# Side-chain replacements in a minibinder against phosphoglycerate mutase 2

The target was a Paracholeplasma protein annotated as cofactor-independent phosphoglycerate mutase 2. Its binding site combined loops and helices bearing aromatic, aliphatic and charged side chains.

Target sequence: MKICLVRHGQTDFNKLKLVQGWADNPLNDTGIEQATNVGLFFKKNNYAFDHIYTSPLIRAKHTAELINRHLEQPKKIKIDYHFLERDFALFEGNNVDETIKIISKEGFNAKGYEDNKLLLKRIENGLLNLYKTHKDETVMISCHSHVVKSFLILSDPEQYNYLTYLNNASVHWLSFDGEALTIDQFNIEAN

Starting binder, a helical minibinder of 65 residues: MMSEYELELAKRFIARQLAEIFPSLADVWEEVVDKMTEEQVEYYFENAHGNTEKELEFVEKLKSF

This is the structural model for those sequences.
């Protein structure tokens, strides 16, 4: 299975450096342009997808819609809640830089916070479920920063962690054969 | 198939969405969604999520179950 991950376009919370989990913030004007440019980039390079999935959050869904309308062969967009952003709980809306100092401590946990182990397992189960039905297919997933990082960590936990910066609307290509998850390219900017 | 954690996480997400739409009932939604089946959770994401009118219809449908 070939996997194309797309981090959603910019929101005002991203611009303001605020923690954004399940708050259902829309794309801002920059984010709409970024997502549109990803769609044009895929069209220009003749990328095609057999299936398109999105997180249920509007910023990811809208990013997928903006990409899909520019593809040579648009697909039905399917929602998969496995690819929801991390539940940041009471950190929602806090300053990102200050929150990172707290949540990046090894073994960090707090009431209602989705810790690294829980998030990684949810993303792994999402990956395995897609593989059962799409083994030899190419799948796009519109999702979030910590979802992309979870895929990177599942591929190579010695090299990747949740401190890796990713651009909004960044594109990532992975391959999964049922046993090994391989990073082909990551953090591609579509111009 | 959803794991126990994934079902619980999905229910927690639905409760928060409903609390944002219907804030006067914010304390009620966790109890309401706790009783949902996996099929009802999937129905929510496929049919109701992201549309206030459809979310209201979904809530009315839950009362009939």
């Amino acid at each position: 299975m070939k996997i194309c991950l797309v981090r959603h376009g910019q929101t005002d919370f991203n611009k303001l450096k605020l923690v954004q989990g399940w708050a259902d913030n829309p794309l801002n004007d920059t984010g709409i342009e970024q997502a549109t440019n990803v769609g044009l980039f895929f069209k220009k390079n003749n990328y095609a997808f057999d299936h398109i999935y999105t997180s249920p959050l509007i910023r990811a869904k809208h990013t997928a819609e903006l990409i899909n309308r520019h593809l040579e062969q648009p697909k039905k967009i399917k929602i998969d809640y496995h690819f929801l952003e991390r539940d940041f709980a009471l950190f929602e809306g806090n300053n990102v830089d200050e929150t990172i100092k707290i949540i990046s401590k090894e073994g960090f946990n707090a009431k209602g916070y989705e810790d690294n182990k829980l998030l990684l397992k949810r993303i792994e189960n999402g990956l395995l479920n897609l593989y059962k039905t799409h083994k030899d297919e190419t799948v796009m997933i519109s999702c979030h920063s910590h979802v992309v990082k979870s895929f990177l960590i599942l591929s190579d936990p010695e090299q990747y962690n949740y401190l890796t910066y990713l651009n909004n609307a960044s594109v990532h290509w992975l391959s999964f054969d049922g046993e090994a998850l391989t990073i082909d390219q990551f953090n591609i900017e579509a111009n | 198939m959803m794991s126990e954690y994934e079902l619980e996480l999905a229910k927690r997400f639905i409760a928060r969405q409903l609390a944002e739409i219907f804030p006067s009932l914010a304390d009620v939604w966790e109890e309401v969604v706790d009783k949902m089946t996996e099929e009802q959770v999937e129905y929510y994401f496929e049919n109701a999520h992201g549309n206030t009118e459809k979310e209201l219809e979904f809530v009315e449908k839950l009362k009939s179950f």

All structures and binding effects here were computed, not measured. Each variant was built from and compared with the template, the best design up to that point.

## Helix 1 and its polar partners

The first variant was p.Glu6Ile/p.Arg16Ser. Binder Glu6 had hydrogen-bonded to target His82 and Asn125, while binder Arg16 lay against target Trp22 and formed a salt bridge with Asp87. The predicted effect was much weaker binding. No reliable pose emerged, perhaps because isoleucine cannot hydrogen-bond through its side chain and serine is short and uncharged.

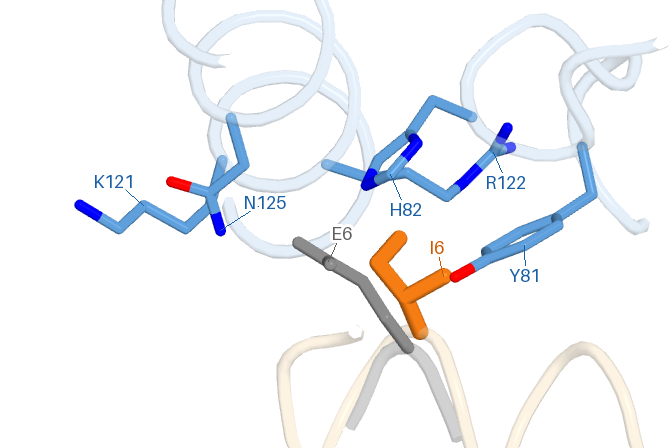
The p.Glu6Ile site, with the variant laid onto the earlier pose, showing the old side chain in gray, the new in orange, and target His82 and Asn125 in blue. These views use one predicted model apiece and draw its polar contacts as dashes; a bond that most other predictions lack is treated as absent in the text.

Next, p.Glu6Arg/p.Arg12Leu changed the same glutamate and binder Arg12, which also met target Trp22 and Asp87. Judged against the template, the pair conferred greatly diminished predicted binding. The binder's placement became uncertain. Reversing the charge near target Arg122 and removing a salt bridge were both plausible causes.

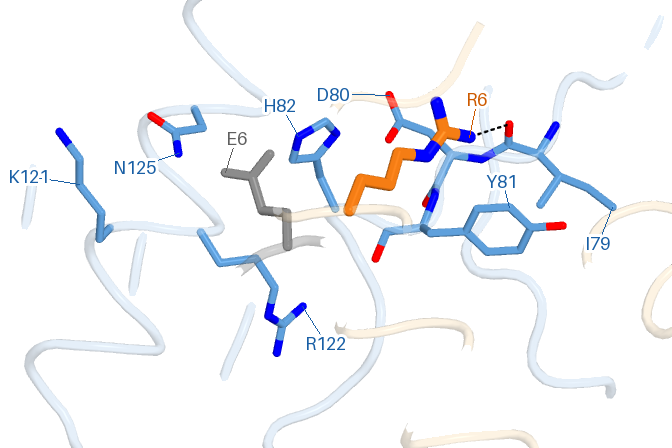
The p.Glu6Arg site, with target His82, Arg122 and Asn125.

In p.Met1Ile/p.Tyr5Phe/p.Gln17Thr, binder Tyr5 had hydrogen-bonded to target Glu114 and touched Leu118, while Met1 and Gln17 only grazed target Asn129 and Asp24, respectively. This sequence was predicted to bind more loosely. The pose shifted, Phe5 met target His82 and Arg122, and Ile1 and Thr17 made no lasting contact. Binder Glu6 left target Asn125 and approached the like-charged Asp80, and binder Arg12 lost its salt bridge, which may have contributed.

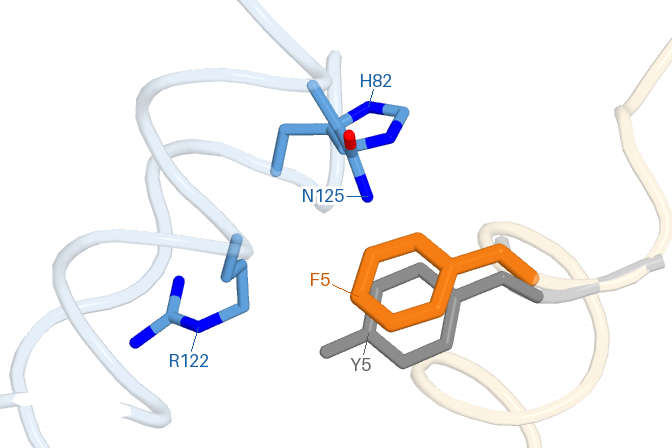
The p.Tyr5Phe site, with the old binder laid onto the new pose, beside target His82 and Arg122.

## The nonpolar patch and its edges

The variant p.Arg12Gln/p.Phe13Tyr altered one salt-bridging arginine and binder Phe13, which nestled among target Trp22, Pro56, Leu57 and Leu84. Engineered this way, the binder was expected to be a looser partner. Gln12 kept target Trp22 but lost the bridge to Asp87, and Tyr13 lost target Pro56. A new hydrogen bond from the binder's Met1 backbone to target Asn129 apparently did not compensate.

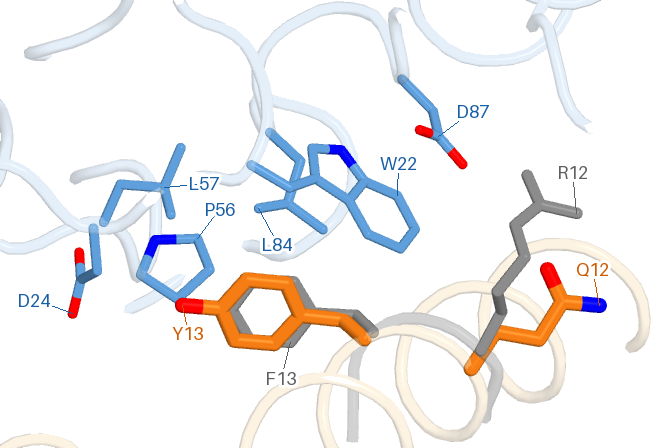
The p.Arg12Gln/p.Phe13Tyr sites, with target Trp22, Pro56 and Asp87.

The set p.Tyr5Glu/p.Leu9Met/p.Phe13Asn replaced two of the binder's aromatic residues along with Leu9, which rested on target Trp22 and Arg122. In terms of predicted binding, it was a large step backward. No dependable complex was obtained. Small, polar asparagine probably suited the nonpolar patch poorly, although the other replacements may have shared the cost.

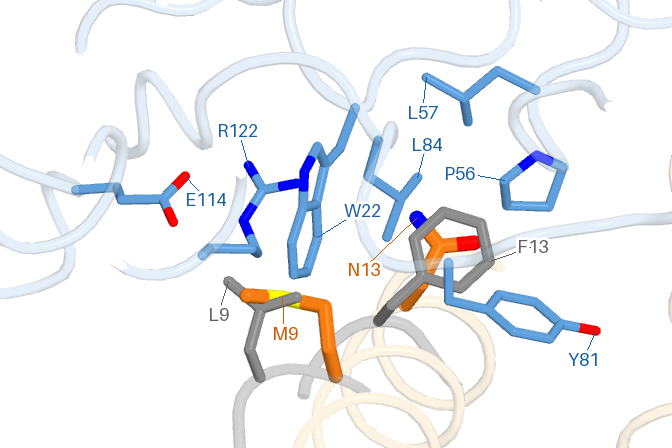
The p.Leu9Met/p.Phe13Asn sites, with target Trp22, Leu57, Leu84 and Arg122.

In p.Glu6Trp/p.Phe13Ile/p.His49Leu, the binder's Glu6 and Phe13 were changed together with His49, which touched target Pro56 and hydrogen-bonded to its backbone. On evaluation, the combination hurt computed binding severely. The pose was unresolved, possibly because polar anchors and a broad aromatic face were removed together.

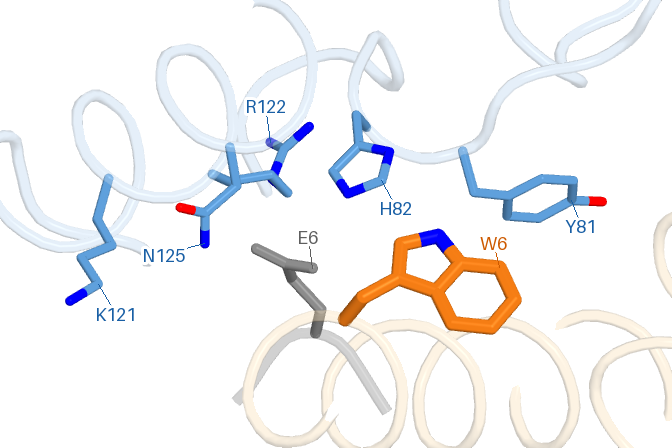
The p.Glu6Trp site, with target Tyr81, His82 and Asn125.

The pair p.Phe13Tyr/p.Phe45Leu addressed two binder rings that shared target Pro56, with Phe45 of helix 3 also touching target Tyr81. The predicted effect was weaker binding. Both new residues lost Pro56 while keeping their other partners, and binder Gln17 gained a hydrogen bond to the target's Trp22 backbone. Reduced cover of the nonpolar proline ring was a reasonable explanation.

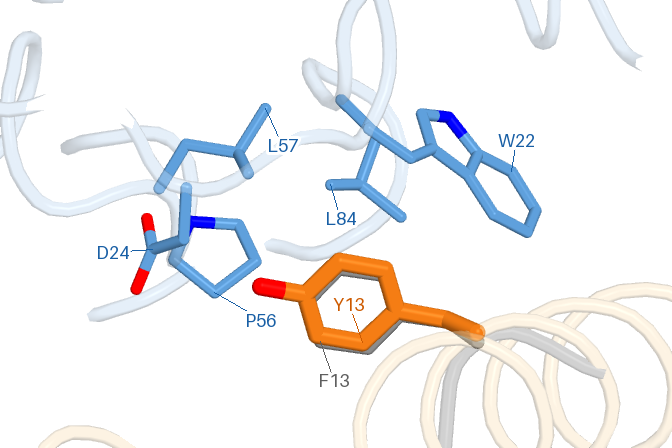
The p.Phe13Tyr site, with target Trp22, Pro56, Leu57 and Leu84.

The variant p.Glu6Leu/p.Leu9Val/p.Arg12Phe changed the helix 1 face that met target His82, Asn125, Arg122, Trp22 and Asp87. Relative to the template, it conferred far poorer modelled binding. Its position could not be established, suggesting that nonpolar groups did not substitute for the charged ones, or that valine was too short.

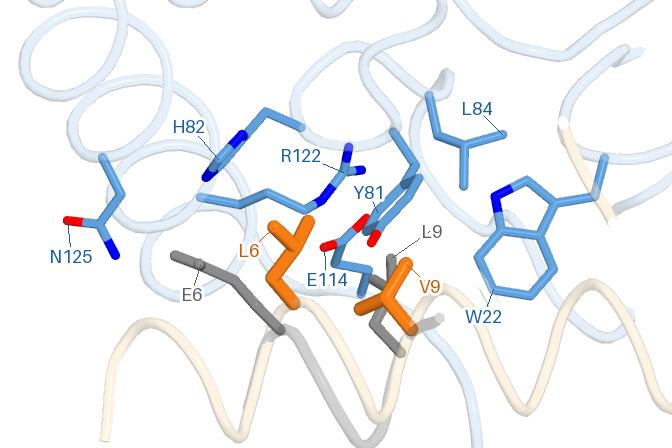
The p.Glu6Leu/p.Leu9Val sites, with target Trp22, His82, Arg122 and Asn125.

In p.Phe13Tyr/p.Phe45Leu/p.Lys63Tyr, the earlier pair beside target Pro56 was joined by a replacement of binder Lys63, which had no persistent target contact. This sequence was predicted to bind far more loosely and gave no trustworthy pose. The contacts did not explain why changing Lys63 deepened the loss.

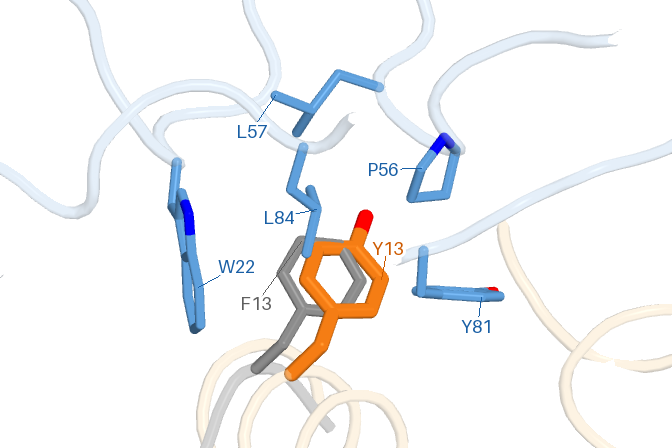
The p.Phe13Tyr site, with target Pro56, Leu57 and Tyr81.

## The amino-terminal end of helix 1

The set p.Tyr5Ser/p.Leu9Arg/p.Gln17Asn replaced binder residues that had met target Glu114 and Leu118, Trp22 and Arg122, and, faintly, Asp24. With these changes, the target was expected to find the binder a much looser partner. No convincing arrangement emerged. Serine offered little packing surface, and the new arginine may have been repelled by target Arg122.

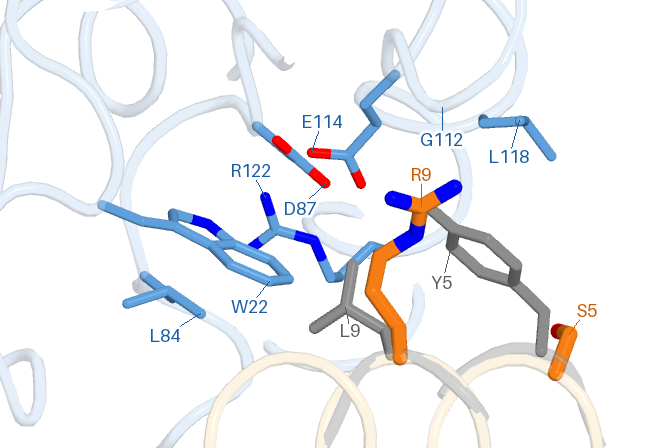
The p.Tyr5Ser/p.Leu9Arg sites, with target Trp22, Glu114, Leu118 and Arg122.

The pair p.Tyr5Glu/p.Glu6Asp changed the binder's links to target Glu114, Leu118, His82 and Asn125. For predicted binding, it was a step backward. Shorter Asp6 kept only target His82, while Glu5 took up a hydrogen bond to target Asn125 and binder Gln17 bonded to the target's Trp22 backbone. These new bonds apparently did not repay the lost ring and reach.

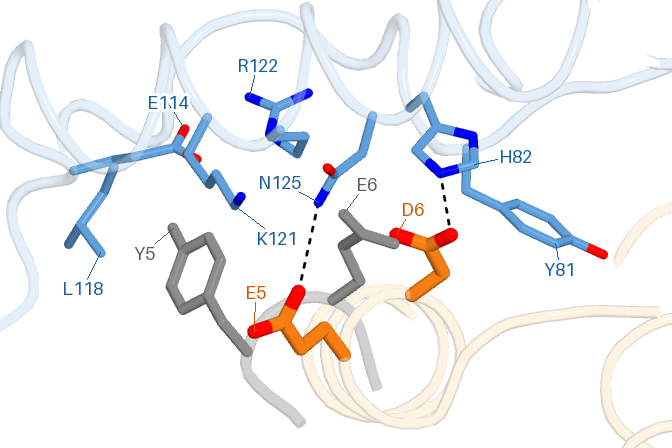
The p.Tyr5Glu/p.Glu6Asp sites, with target His82, Glu114, Leu118 and Asn125.

In p.Ser3Pro/p.Ala10Val, binder Ser3 had only brushed target Asn125, and Ala10 had only brushed target Tyr81. On evaluation, the pair helped predicted binding, and it became the template. Pro3 remained peripheral, but Val10 settled against target Tyr81, to which binder Glu6 gained a hydrogen bond. Closer packing or a proline-stiffened helix start could have been responsible.

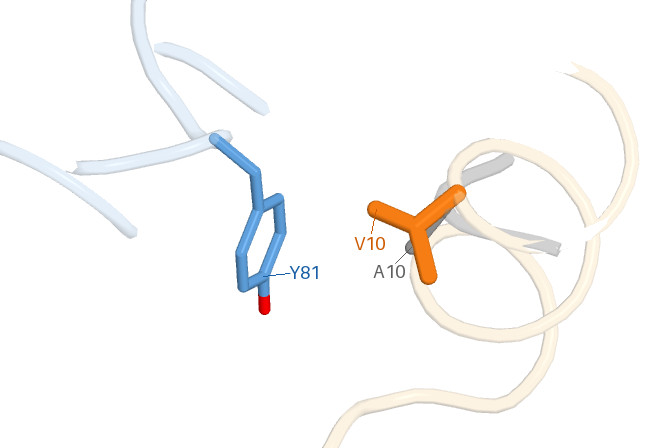
The p.Ala10Val site, with target Tyr81.

On this template, p.Tyr5His/p.Arg16Val changed the binder's tyrosine beside target Glu114 and Leu118 and its arginine beside target Trp22 and Asp87. The computed effect was much weaker binding. His5 kept the Glu114 hydrogen bond and the Leu118 contact, but Val16 lost the salt bridge and scarcely reached Trp22. Binder Phe45 also left target Ile79. The contacts pointed mainly to the missing arginine, though that change was not isolated.

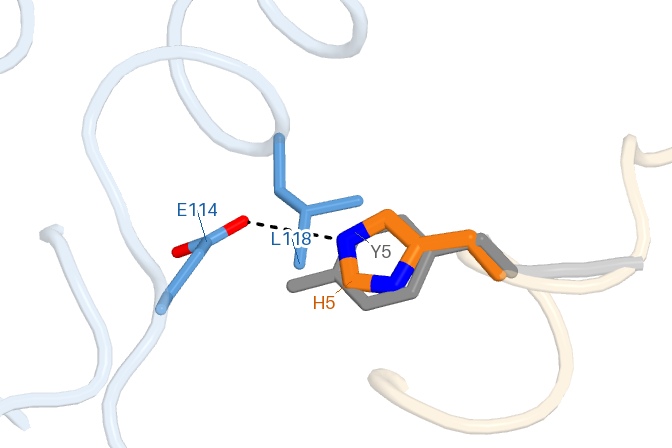
The p.Tyr5His site, with target Glu114 and Leu118.

## Helix 3 and the middle of helix 1

The variant p.Val10Ala/p.Trp29Phe/p.Phe45Tyr changed binder Val10 beside target Tyr81, Trp29 with no steady partner, and Phe45, then resting on target Pro56, Ile79 and Tyr81. Judged against the template, it conferred improved predicted binding and was carried forward, retaining Pro3.

Tyr45 hydrogen-bonded to the target's Pro56 backbone, kept Pro56 and Ile79, and exchanged Tyr81 for Lys61. Ala10 still touched target Tyr81, and Phe29 made no lasting target contact. Binder Tyr5 moved from target Glu114 and Leu118 to His82 and Arg122, while binder Glu6 approached target Asp80. The added hydroxyl offered a plausible but unproven reason for the gain.

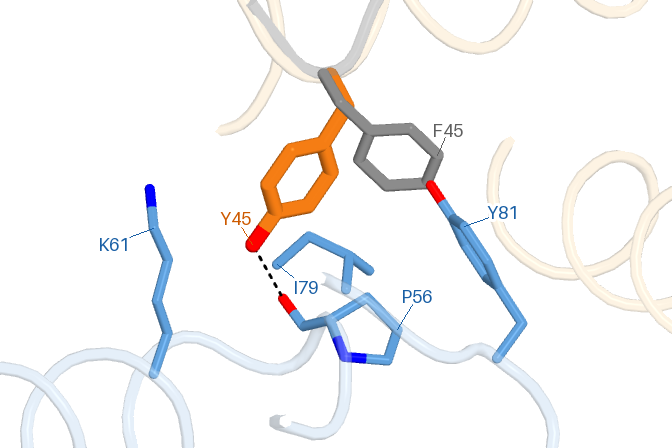
The p.Phe45Tyr site, with the old binder laid onto the new pose, beside target Pro56, Lys61 and Ile79.

Next, p.Ala10Met/p.Arg12Ile/p.Arg16Glu replaced the binder's alanine beside target Tyr81 and both arginines paired with target Asp87. This sequence was predicted to bind much more loosely. It could not be placed reliably, probably because neither salt bridge was possible and Glu16 would face another acid.

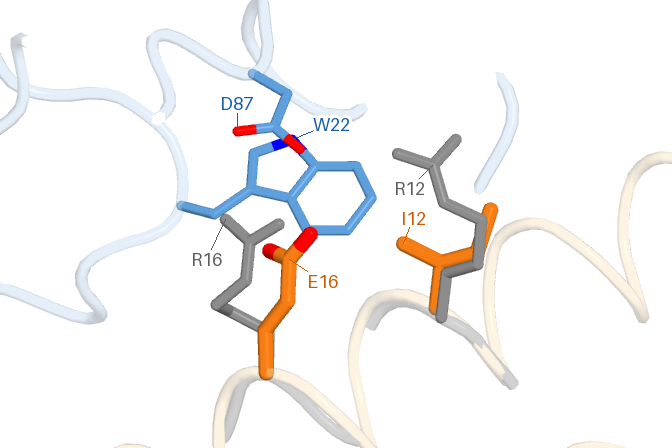
The p.Arg12Ile/p.Arg16Glu sites, with the variant laid onto the earlier pose, beside target Trp22 and Asp87.

In p.Glu6Met/p.Arg16Asn, binder Glu6 had touched target Asp80, Tyr81 and His82 and hydrogen-bonded to the Tyr81 backbone, while Arg16 met target Trp22 and Asp87. So engineered, the binder was expected to be a far looser partner. Both new residues kept their packing, but the hydrogen bond and salt bridge vanished, and binder Met2 left target Tyr81. These losses seemingly outweighed any relief of repulsion from Asp80.

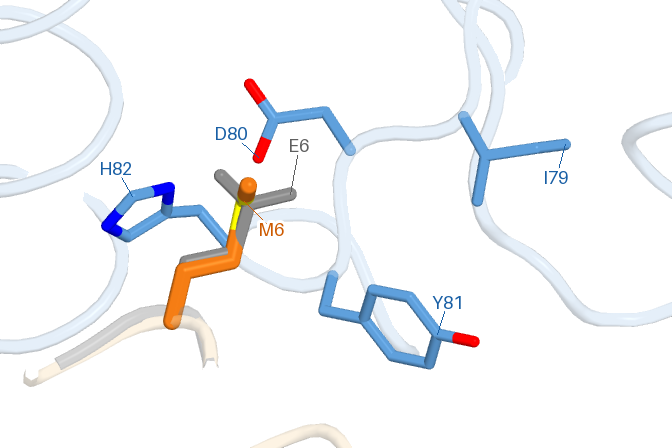
The p.Glu6Met site, with target Asp80, Tyr81 and His82.

The set p.Leu9Met/p.Phe13Gly/p.Arg16Gln changed the same arginine, binder Leu9 against target Tyr81, His82 and Arg122, and binder Phe13 against target Pro56, Leu57, Tyr81 and Leu84. In terms of modelled binding, it was a major step backward. No credible pose remained. Glycine likely emptied the nonpolar patch and loosened the helix, while glutamine lacked the charge for Asp87.

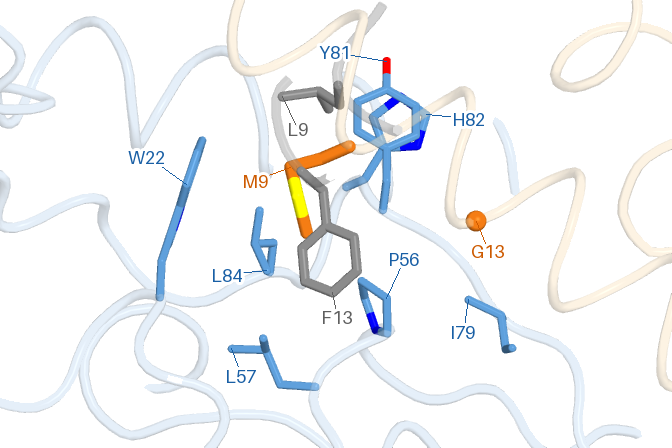
The p.Leu9Met/p.Phe13Gly sites, with target Pro56, Leu57, Tyr81 and Leu84.

## What the target asked of a binder

The best design carried p.Ser3Pro/p.Trp29Phe/p.Phe45Tyr. It was predicted to bind far better than the starting binder, with a confidently modelled interface.

Final sequence: MMPEYELELAKRFIARQLAEIFPSLADVFEEVVDKMTEEQVEYYYENAHGNTEKELEFVEKLKSF

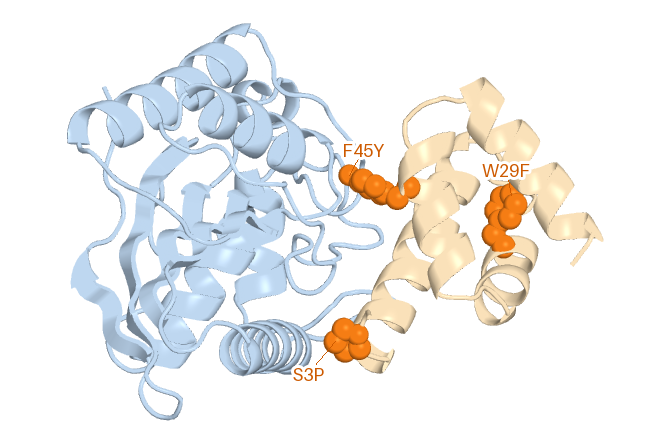
The final complex, with the target in pale blue, the binder in pale orange, and side chains differing from the start as orange spheres.

The predictions favored a nonpolar center with polar anchors around it. On the binder, Phe13 covered target Pro56, Leu57, Tyr81 and Leu84, while Tyr5 and Leu9 lay against target His82 and Arg122. Long, positive side chains at binder positions 12 and 16 both packed against target Trp22 and paired with Asp87. Glutamate at position 6 supplied reach and hydrogen bonding despite nearby target Asp80. Position 45 favored an aromatic ring over target Pro56, with tyrosine adding a backbone hydrogen bond, and position 10 accepted alanine or valine.

The predictions disfavored removing either arginine, replacing Glu6, and shrinking or adding polarity to Phe13. Because replacements were always made in groups, these preferences remained inferences from recurring patterns.